# A helical minibinder against an Imm8 family immunity protein

Our target was an Imm8 family immunity protein from Wielerella bovis, or possibly one domain of it: MLIPELKKISCLDYDLTEFPPEIRDNFCILLILKIGFAGKTNMDTFNVAVCSPKWLANHLEKPQSGRHMIIMQSFDFPELLILIRRILNHCQAETESLAIQKMTRYFAWELEDTSSLCYPYFYF

Our starting design was this 88-residue minibinder: NLEEAILEIKLYLVKQYYKILKEAVDKAEEEKEKAEEKLKKDPKDKKAKEKIEALSIAIAILEILIDIADILRQLIRRMLRKVKKKNN

In silico complex, binder last:
């Protein structure tokens, strides 16, 4: 069984270790996840949106699928990491290809053929 | 719509560039694994050791380029979203 490993996590606008307290319960950020496997240095890129309910209530105008989204009441980096790593454990598989297929259920894989599956519509 | 079309072309080009870089990394990792297997069978194989070192450097450089492509793609997506809101 191959277990995917989170190698790097970042977002464009913020240092996740020093997230601004003024938007802790009112945010929507796009994560860049670098995910690989033990013993290899190459990584695949995945994206996932992390949003708070308060932000969604103020910004959703049309129905949005929740696919490739994480919803949390307030930003807490350790809790976010725990959830992501739990998801990665659920994506373990016999092959790298099968593990990646499982991960696309939760995270938008950058090599997937349709770019419209990368974000919630409010990021297109 | 010209501005929108230009940004969509830029996004497509960055995506293609990422695919090329990712393919290069995957090929380099495959070759590195082969050399590592050779080194396990013959720990004194100097050519295998040198190949592993060269490929590790190449992979590190390619991953930096991939990181840049990731940032560019996100910036282009953000610009495209702003343009689409203005045109609506």
């Amino acid at each position: 069984m191959l277990i995917p490993e989170l190698k790097k996590i970042s977002c464009l606008d913020y240092d996740l270790t020093e997230f601004p307290p003024e938007i802790r319960d009112n945010f929507c950020i796009l994560l860049i996840l670098k995910i690989g496997f033990a013993g290899k240095t190459n990584m695949d890129t995945f994206n996932v949106a992390v949003c708070s309910p308060k932000w969604l209530a103020n910004h959703l105008e049309k129905p949005q699928s929740g696919r490739h989204m994480i919803i949390m009441q307030s930003f807490d980096f350790p809790e976010l990491l725990i959830l992501i790593r739990r998801i990665l454990n659920h994506c373990q598989a016999e092959t790298e290809s099968l593990a990646i297929q499982k991960m696309t259920r939760y995270f938008a894989w950058e090599l997937e053929d349709t770019s419209s599956l990368c974000y919630p519509y409010f990021y297109f | 719509n010209l501005e929108e079309a230009i940004l969509e072309i830029k996004l497509y080009l960055v995506k293609q560039y990422y695919k090329i870089l990712k393919e290069a990394v995957d090929k380099a990792e495959e070759e590195k694994e082969k050399a590592e297997e050779k080194l396990k069978k013959d720990p004194k194989d100097k050519k295998a050791k040198e190949k592993i070192e060269a490929l590790s450097i190449a992979i590190a450089i390619l991953e930096i380029l991939i990181d840049i492509a990731d940032i560019l793609r996100q910036l282009i997506r953000r610009m495209l979203r702003k343009v689409k809101k203005k045109n609506n």

The site spanned the target's strand residues L30, I32, K34, T45 and N47, together with the surrounding loops. Binder helix 1 ran along target residues K40 to T45 and the loop around E110 and L111. Helix 2 crossed the strands and reached toward the target's L12, D13 and aromatic tail, Y119 to F124.

Every structure and outcome here came from computer prediction, and nothing was measured. Each trial mutated the best design so far, which we will call the parent, and was judged against it.

## Helix 2 and the target's strands

Trial 1 made E63A and Q74I in the binder, and the modelled interaction got stronger. Q74 had rested on the target's I32 and hydrogen bonded to N47. Isoleucine gave up that bond but nestled against L12, L30 and I32, while binder R73 took over as the partner of N47. E63 had only grazed the target, and alanine made no lasting contact. A greasy side chain in a greasy patch was the likely explanation, although the two mutations were never separated. Both were carried forward, with one side effect: binder D70 now lay close to the like charge of target E110.

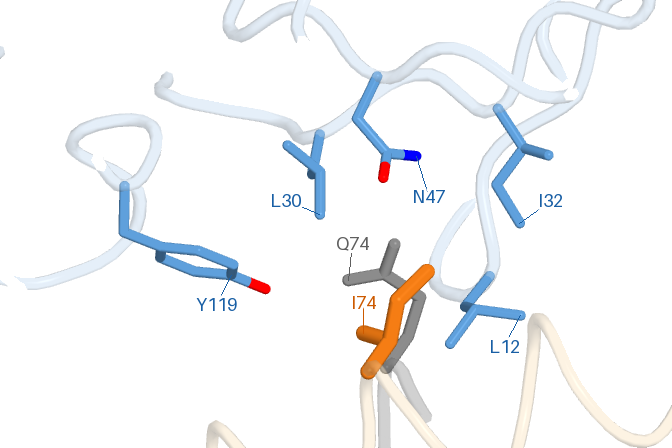
Q74I with target L12, L30, I32, N47 and Y119, showing the old side chain in gray, the new one in orange and the target's residues in blue. The close-ups each come from a single predicted structure, whose polar contacts are dashed; the description keeps to bonds found in a majority of the models.

Trial 2 combined D26N, D67L and D70W, which were predicted to destabilize the complex severely. The binder could no longer be placed with confidence, so only the old contacts offered clues. D26 had hydrogen bonded to target N42, and both D67 and D70 had formed salt bridges with target K34. Removing both acids may have left that lysine without a partner, and tryptophan may have been too bulky beside target T45. We kept the parent.

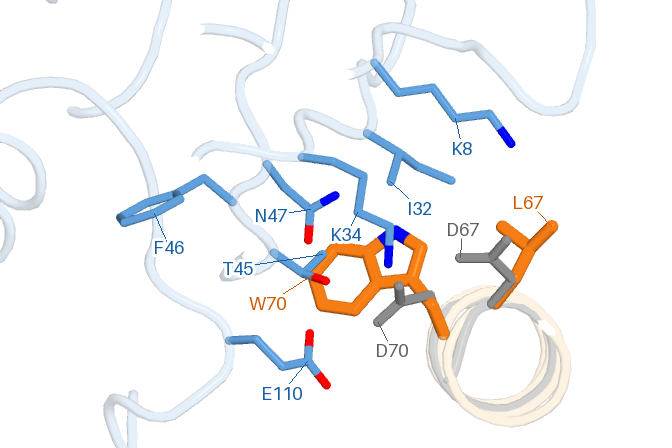
D70W and D67L laid onto the parent's pose, with target K8, I32, K34, T45, N47 and E110.

## The loop at T41, the strand at K34 and the aromatic tail

With E29H and R81W, in trial 3, the modelled interaction stayed about the same. Histidine did what the binder's glutamate had done, hydrogen bonding to target T41 and lying against T41 and N42. R81 had leaned on the target's Y123 and F124, whereas tryptophan touched only Y123. Adding a large ring next to the aromatic tail brought no evident benefit, and neither mutation was kept.

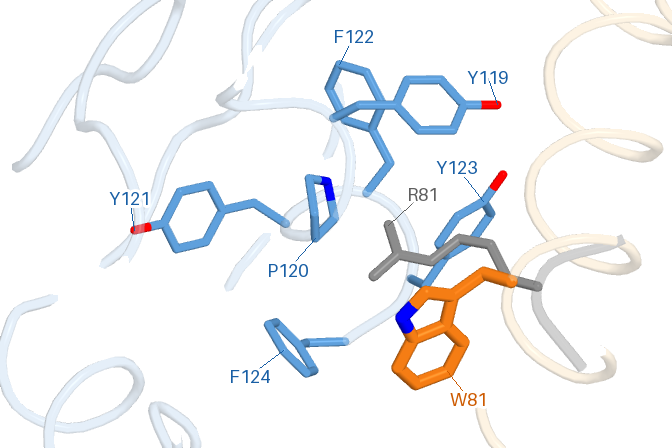
R81W beside the target's tail, Y119 to F124.

Trial 4 introduced I66Y and D67P, and predicted affinity fell sharply, leaving no reliable binding geometry. Binder I66 had merely brushed target K34, while D67 had formed a salt bridge with it. Proline removed that charge, and because it has no backbone NH to donate, it probably disturbed helix 2 as well. The tyrosine's share could not be told apart, and the parent stood.

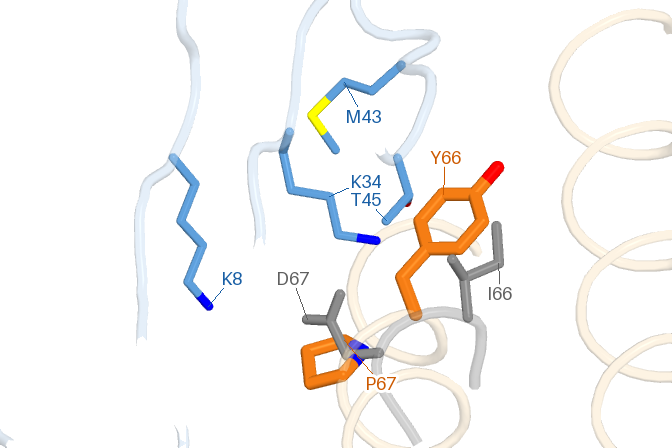
D67P and I66Y with target K8, K34, M43 and T45.

In trial 5, K19F, I71M and R81Q were expected to reduce affinity greatly. Phenylalanine sat against target L111, which the binder's lysine had hardly reached, and methionine kept the contact that I71 had made with L12. Glutamine only skimmed Y121 and F124, where arginine had lain against the tail. Elsewhere, binder K22 stopped packing against target D44, and R73 against E110. These modest shifts did not clearly explain so large a loss, but they showed that a new hydrophobic contact was no guarantee of progress. We discarded the variant.

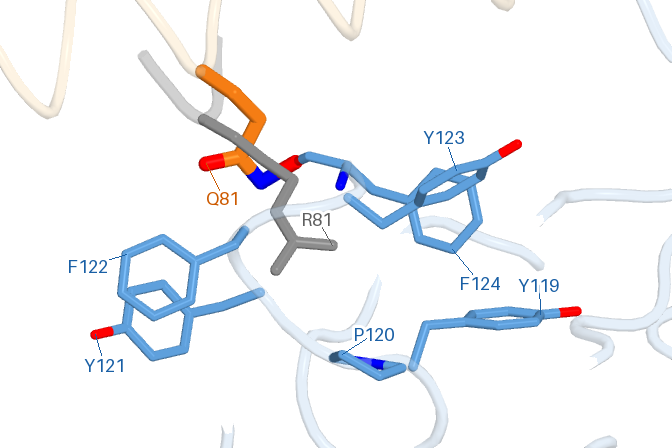
R81Q next to target residues Y119 to F124.

Trial 6 tried E29D and R81T, with little change in the predicted stability of the complex. The shorter acid still hydrogen bonded to target T41 and added a bond to the backbone of N42. Threonine traded the arginine's contacts with Y123 and F124 for packing and a backbone hydrogen bond at F122. Both binder positions seemed able to find alternative arrangements, and the parent stayed.

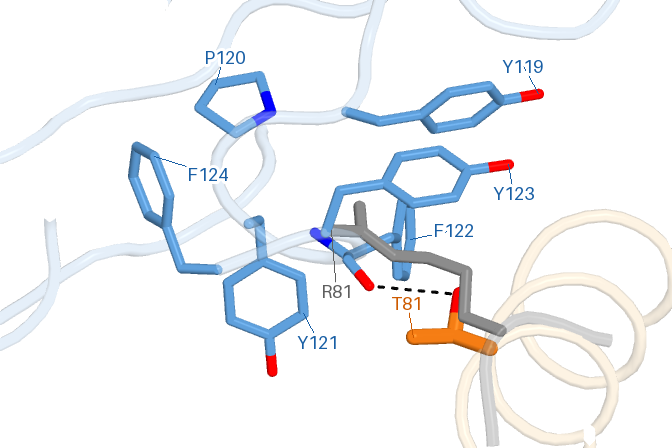
R81T with the target's Y119 to F124, including F122.

Trial 7 paired Y18F with R81P, and the modelled interaction got much weaker, with no dependable placement of the binder. Y18 had lain against target E110 and L111, and R81 against the tail. Phenylalanine removed only a hydroxyl, whereas proline could have kinked helix 2. That made proline the more natural suspect, though a role for the hydroxyl remained possible. Neither went forward.

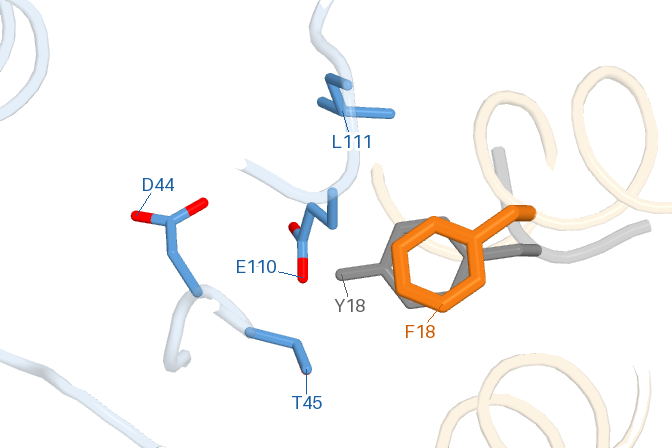
Y18F among target D44, T45, E110 and L111.

## The loops along helix 1 and the far end of helix 2

Trial 8 brought together K15H and E29H, which were expected to enhance affinity. Binder K15 had just reached target T114, and histidine instead hovered lightly over E110, L111 and E112. H29 preserved the glutamate's hydrogen bond to T41 and its packing on T41 and N42. On helix 2, binder L75 picked up a contact with target L12 as I74 lost one. Since E29H had also been part of the neutral trial 3, K15H was a tempting explanation, but it was never tested alone and its contacts were faint. This design became the parent.

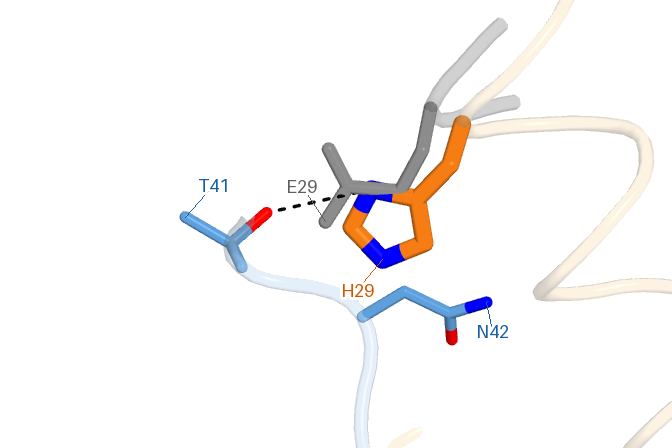
E29H beside target T41 and N42.

After H29N and R81N, in trial 9, the modelled interaction was essentially unchanged. Asparagine at binder position 29 hydrogen bonded to both T41 and N42 of the target, though it no longer packed on T41. At 81, the arginine's contact with F124 gave way to a glancing one with Y121. Glutamate, histidine, aspartate and asparagine had now all bonded to T41, suggesting that polarity mattered more there than charge. The parent was retained.

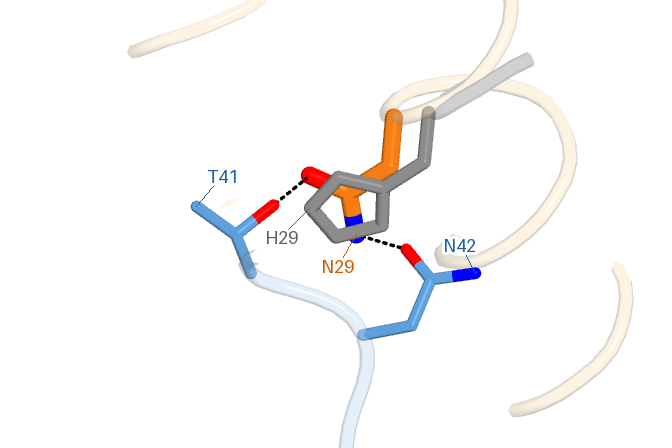
H29N with target T41 and N42.

Trial 10, with R78T and R81I, was predicted to destabilize the complex substantially. Binder R78 had formed a salt bridge with target D13, and the short, neutral threonine made no stable contact at all. Isoleucine at 81 retained only a trace of the contact with F124. Given how many replacements position 81 had tolerated, the lost salt bridge was the likelier cause. We dropped both mutations.

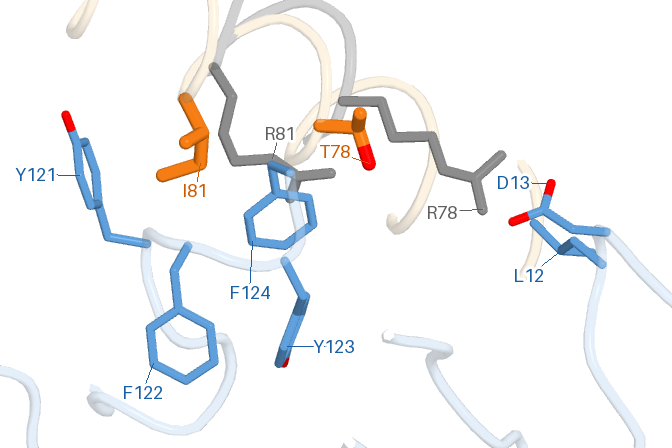
R81I and R78T with target L12, D13 and Y121 to F124.

For trial 11 the mutations were D26Y and R77F, and the modelled interaction got far weaker. Tyrosine exchanged the aspartate's hydrogen bond to target N42 for packing on N42 and a bond to D44. Phenylalanine moved onto F122, leaving Y119 and Y123, against which the arginine had rested. Binder K22 also lost its packing on D44 and gained a salt bridge with E110. The rings may have displaced well-fitted polar contacts, but we could not assign the loss to either, and the parent remained.

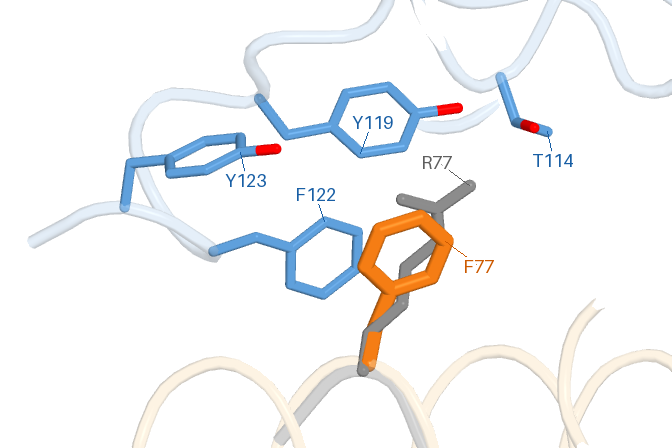
R77F with target T114, Y119, F122 and Y123.

Trial 12 made K19F, V25H and D26S, and a large drop in affinity was predicted. Phenylalanine again settled on target L111, and H25, like the valine before it, barely met the target loop around N42. Serine failed to keep the hydrogen bond from D26 to N42, and binder R73 lost its salt bridge with target E110. Both K19F variants and all three variants replacing D26 had now fared poorly, always alongside other mutations. This one was also set aside.

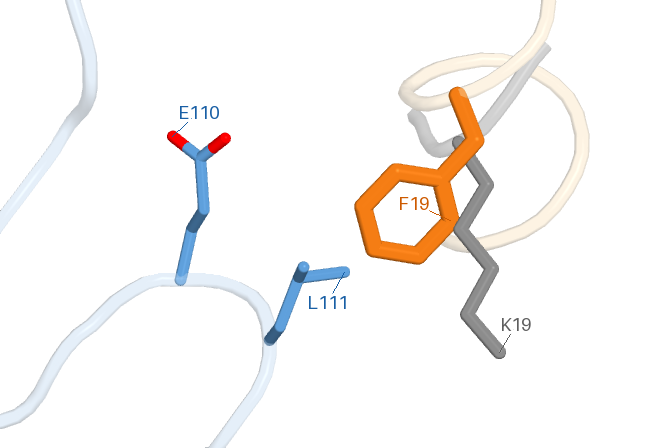
K19F against target E110 and L111.

## The surface around T45, E110 and L111

Trial 13 combined D70V, I71T and R81Q, and the modelled interaction got much stronger. Binder D70 had bridged to target K34 and hydrogen bonded to T45, but at the price of sitting near E110. Valine surrendered those polar bonds, removed the like charge and fitted against I32, T45 and E110. T71 kept the contact with target L12, I74 regained its own, and Q81 lay against Y121 where arginine had met F124.

A compact nonpolar residue plausibly suited this spot better than an acid next to another acid. Unlike trial 2, this variant also avoided a bulky ring and left binder D67 to pair with K34. Still, no variant isolated the valine, so the credit belonged to the trio, and all three entered the new parent.

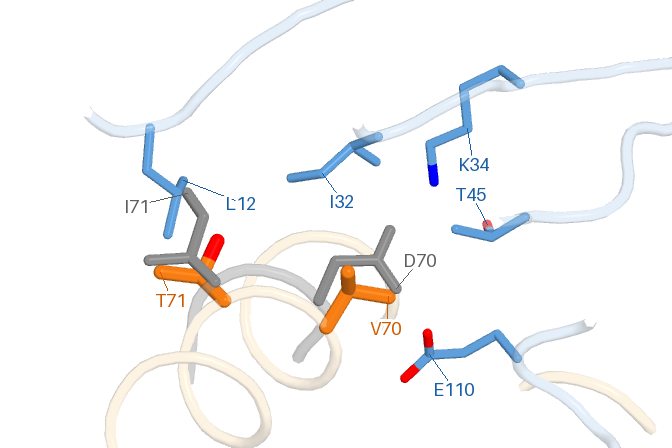
D70V and I71T with target L12, I32, K34, T45 and E110.

Trial 14 tested L2M, E33D and R73K, which were expected to leave affinity much as it was. Binder position 2 stayed away from the target, and shortening E33 cost only a fleeting touch with target K40. K73 kept both the salt bridge to target E110 and the hydrogen bond to its backbone, losing only the arginine's packing. A long, positive side chain apparently sufficed. We stayed with the parent.

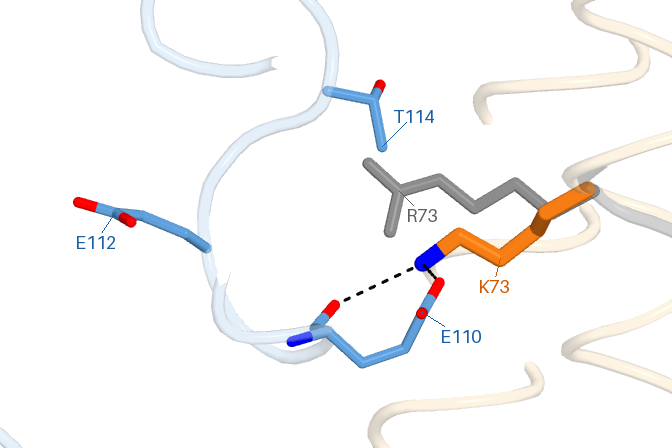
R73K with target E110, E112 and T114.

With Y18T, K22D and Q81E, trial 15 was predicted to destabilize the complex heavily, and its binding mode became uncertain. Binder Y18 had covered target E110 and L111, and Q81 had touched Y121. K22 had formed a salt bridge with D44, hydrogen bonded to the backbone of M43 and leaned on L111. Shrinking the ring and putting an acid opposite D44 could each have been costly, and none of the mutations was kept.

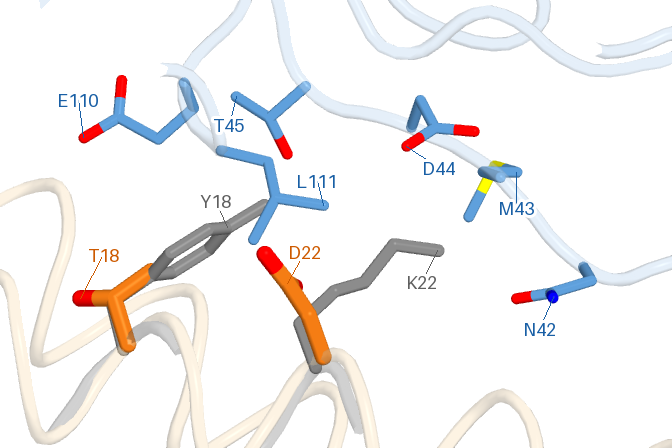
K22D and Y18T laid onto the parent's pose, with target N42 to T45, E110 and L111.

Trial 16 made K22R and H29F, and the modelled interaction weakened markedly. Arginine kept the lysine's contacts with target D44 and L111 but lost the hydrogen bond to the M43 backbone. Phenylalanine still lay on T41 and N42, but could not bond to T41 as histidine had. Preserving charge or ring shape was not enough here, perhaps because of those missing hydrogen bonds. The parent held.

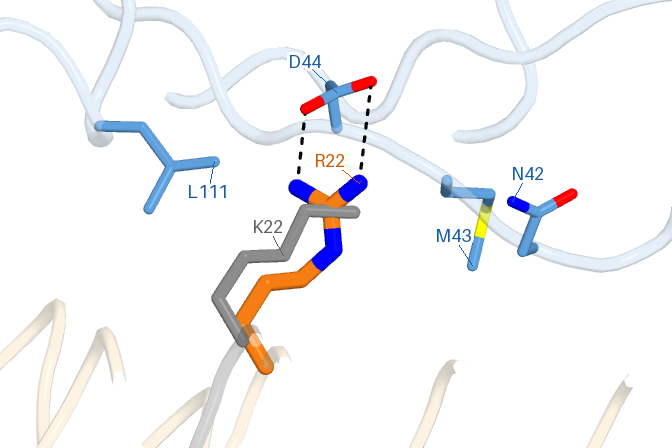
K22R with target N42, M43, D44 and L111.

## Positions away from the site

In trial 17, L2M, A58I and M79K made no appreciable difference to predicted affinity. None of these binder positions had a steady contact with the target before or after, which fitted the flat result. They were not adopted.

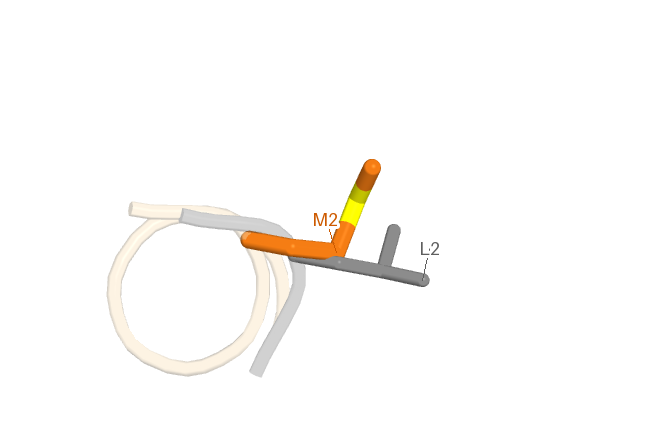
L2M, with no target residue near enough to be drawn.

## The whole interface

The best design came from trial 13 and carried K15H, E29H, E63A, D70V, I71T, Q74I and R81Q. Its interface was confidently modelled, and its predicted interaction was far stronger than that of the starting design.

Its sequence was: NLEEAILEIKLYLVHQYYKILKEAVDKAHEEKEKAEEKLKKDPKDKKAKEKIEALSIAIAILAILIDIAVTLRILIRRMLQKVKKKNN

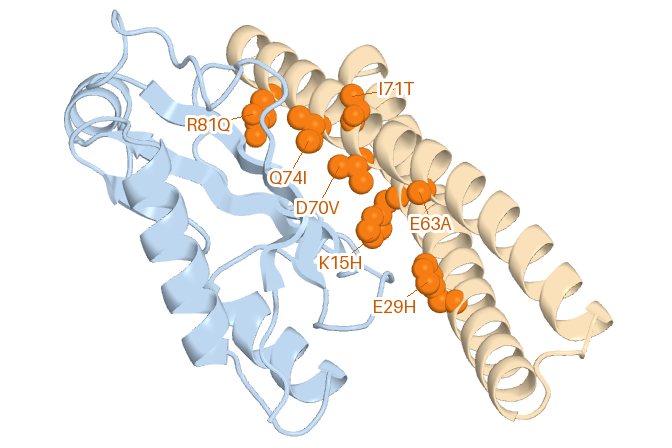
The final complex, with the target in pale blue, the binder in pale orange and the side chains that differ from the start as orange spheres.

So what did this target want? Bearing in mind that mutations always came in groups, the predictions favored a compact nonpolar center, with binder V70 and I74 covering the target's L12, L30, I32 and T45, and T71 alongside. Around it they favored matched charges: binder K22 with target D44, D67 with K34, R78 with D13, and arginine or lysine at 73 with E110.

On helix 1, the favored designs kept Y18 over target E110 and L111, H15 near that same loop, D26 bonded to N42, and a polar side chain at 29 for T41. At the aromatic tail they kept binder R77, while position 81 accepted varied side chains.

The predictions argued against proline in helix 2, against acids facing target D44 or E110, and against giving up the surrounding polar contacts for extra bulk. Every variant with a new large aromatic ring at binder position 19, 26, 29, 66, 70 or 77 was predicted to bind far more weakly.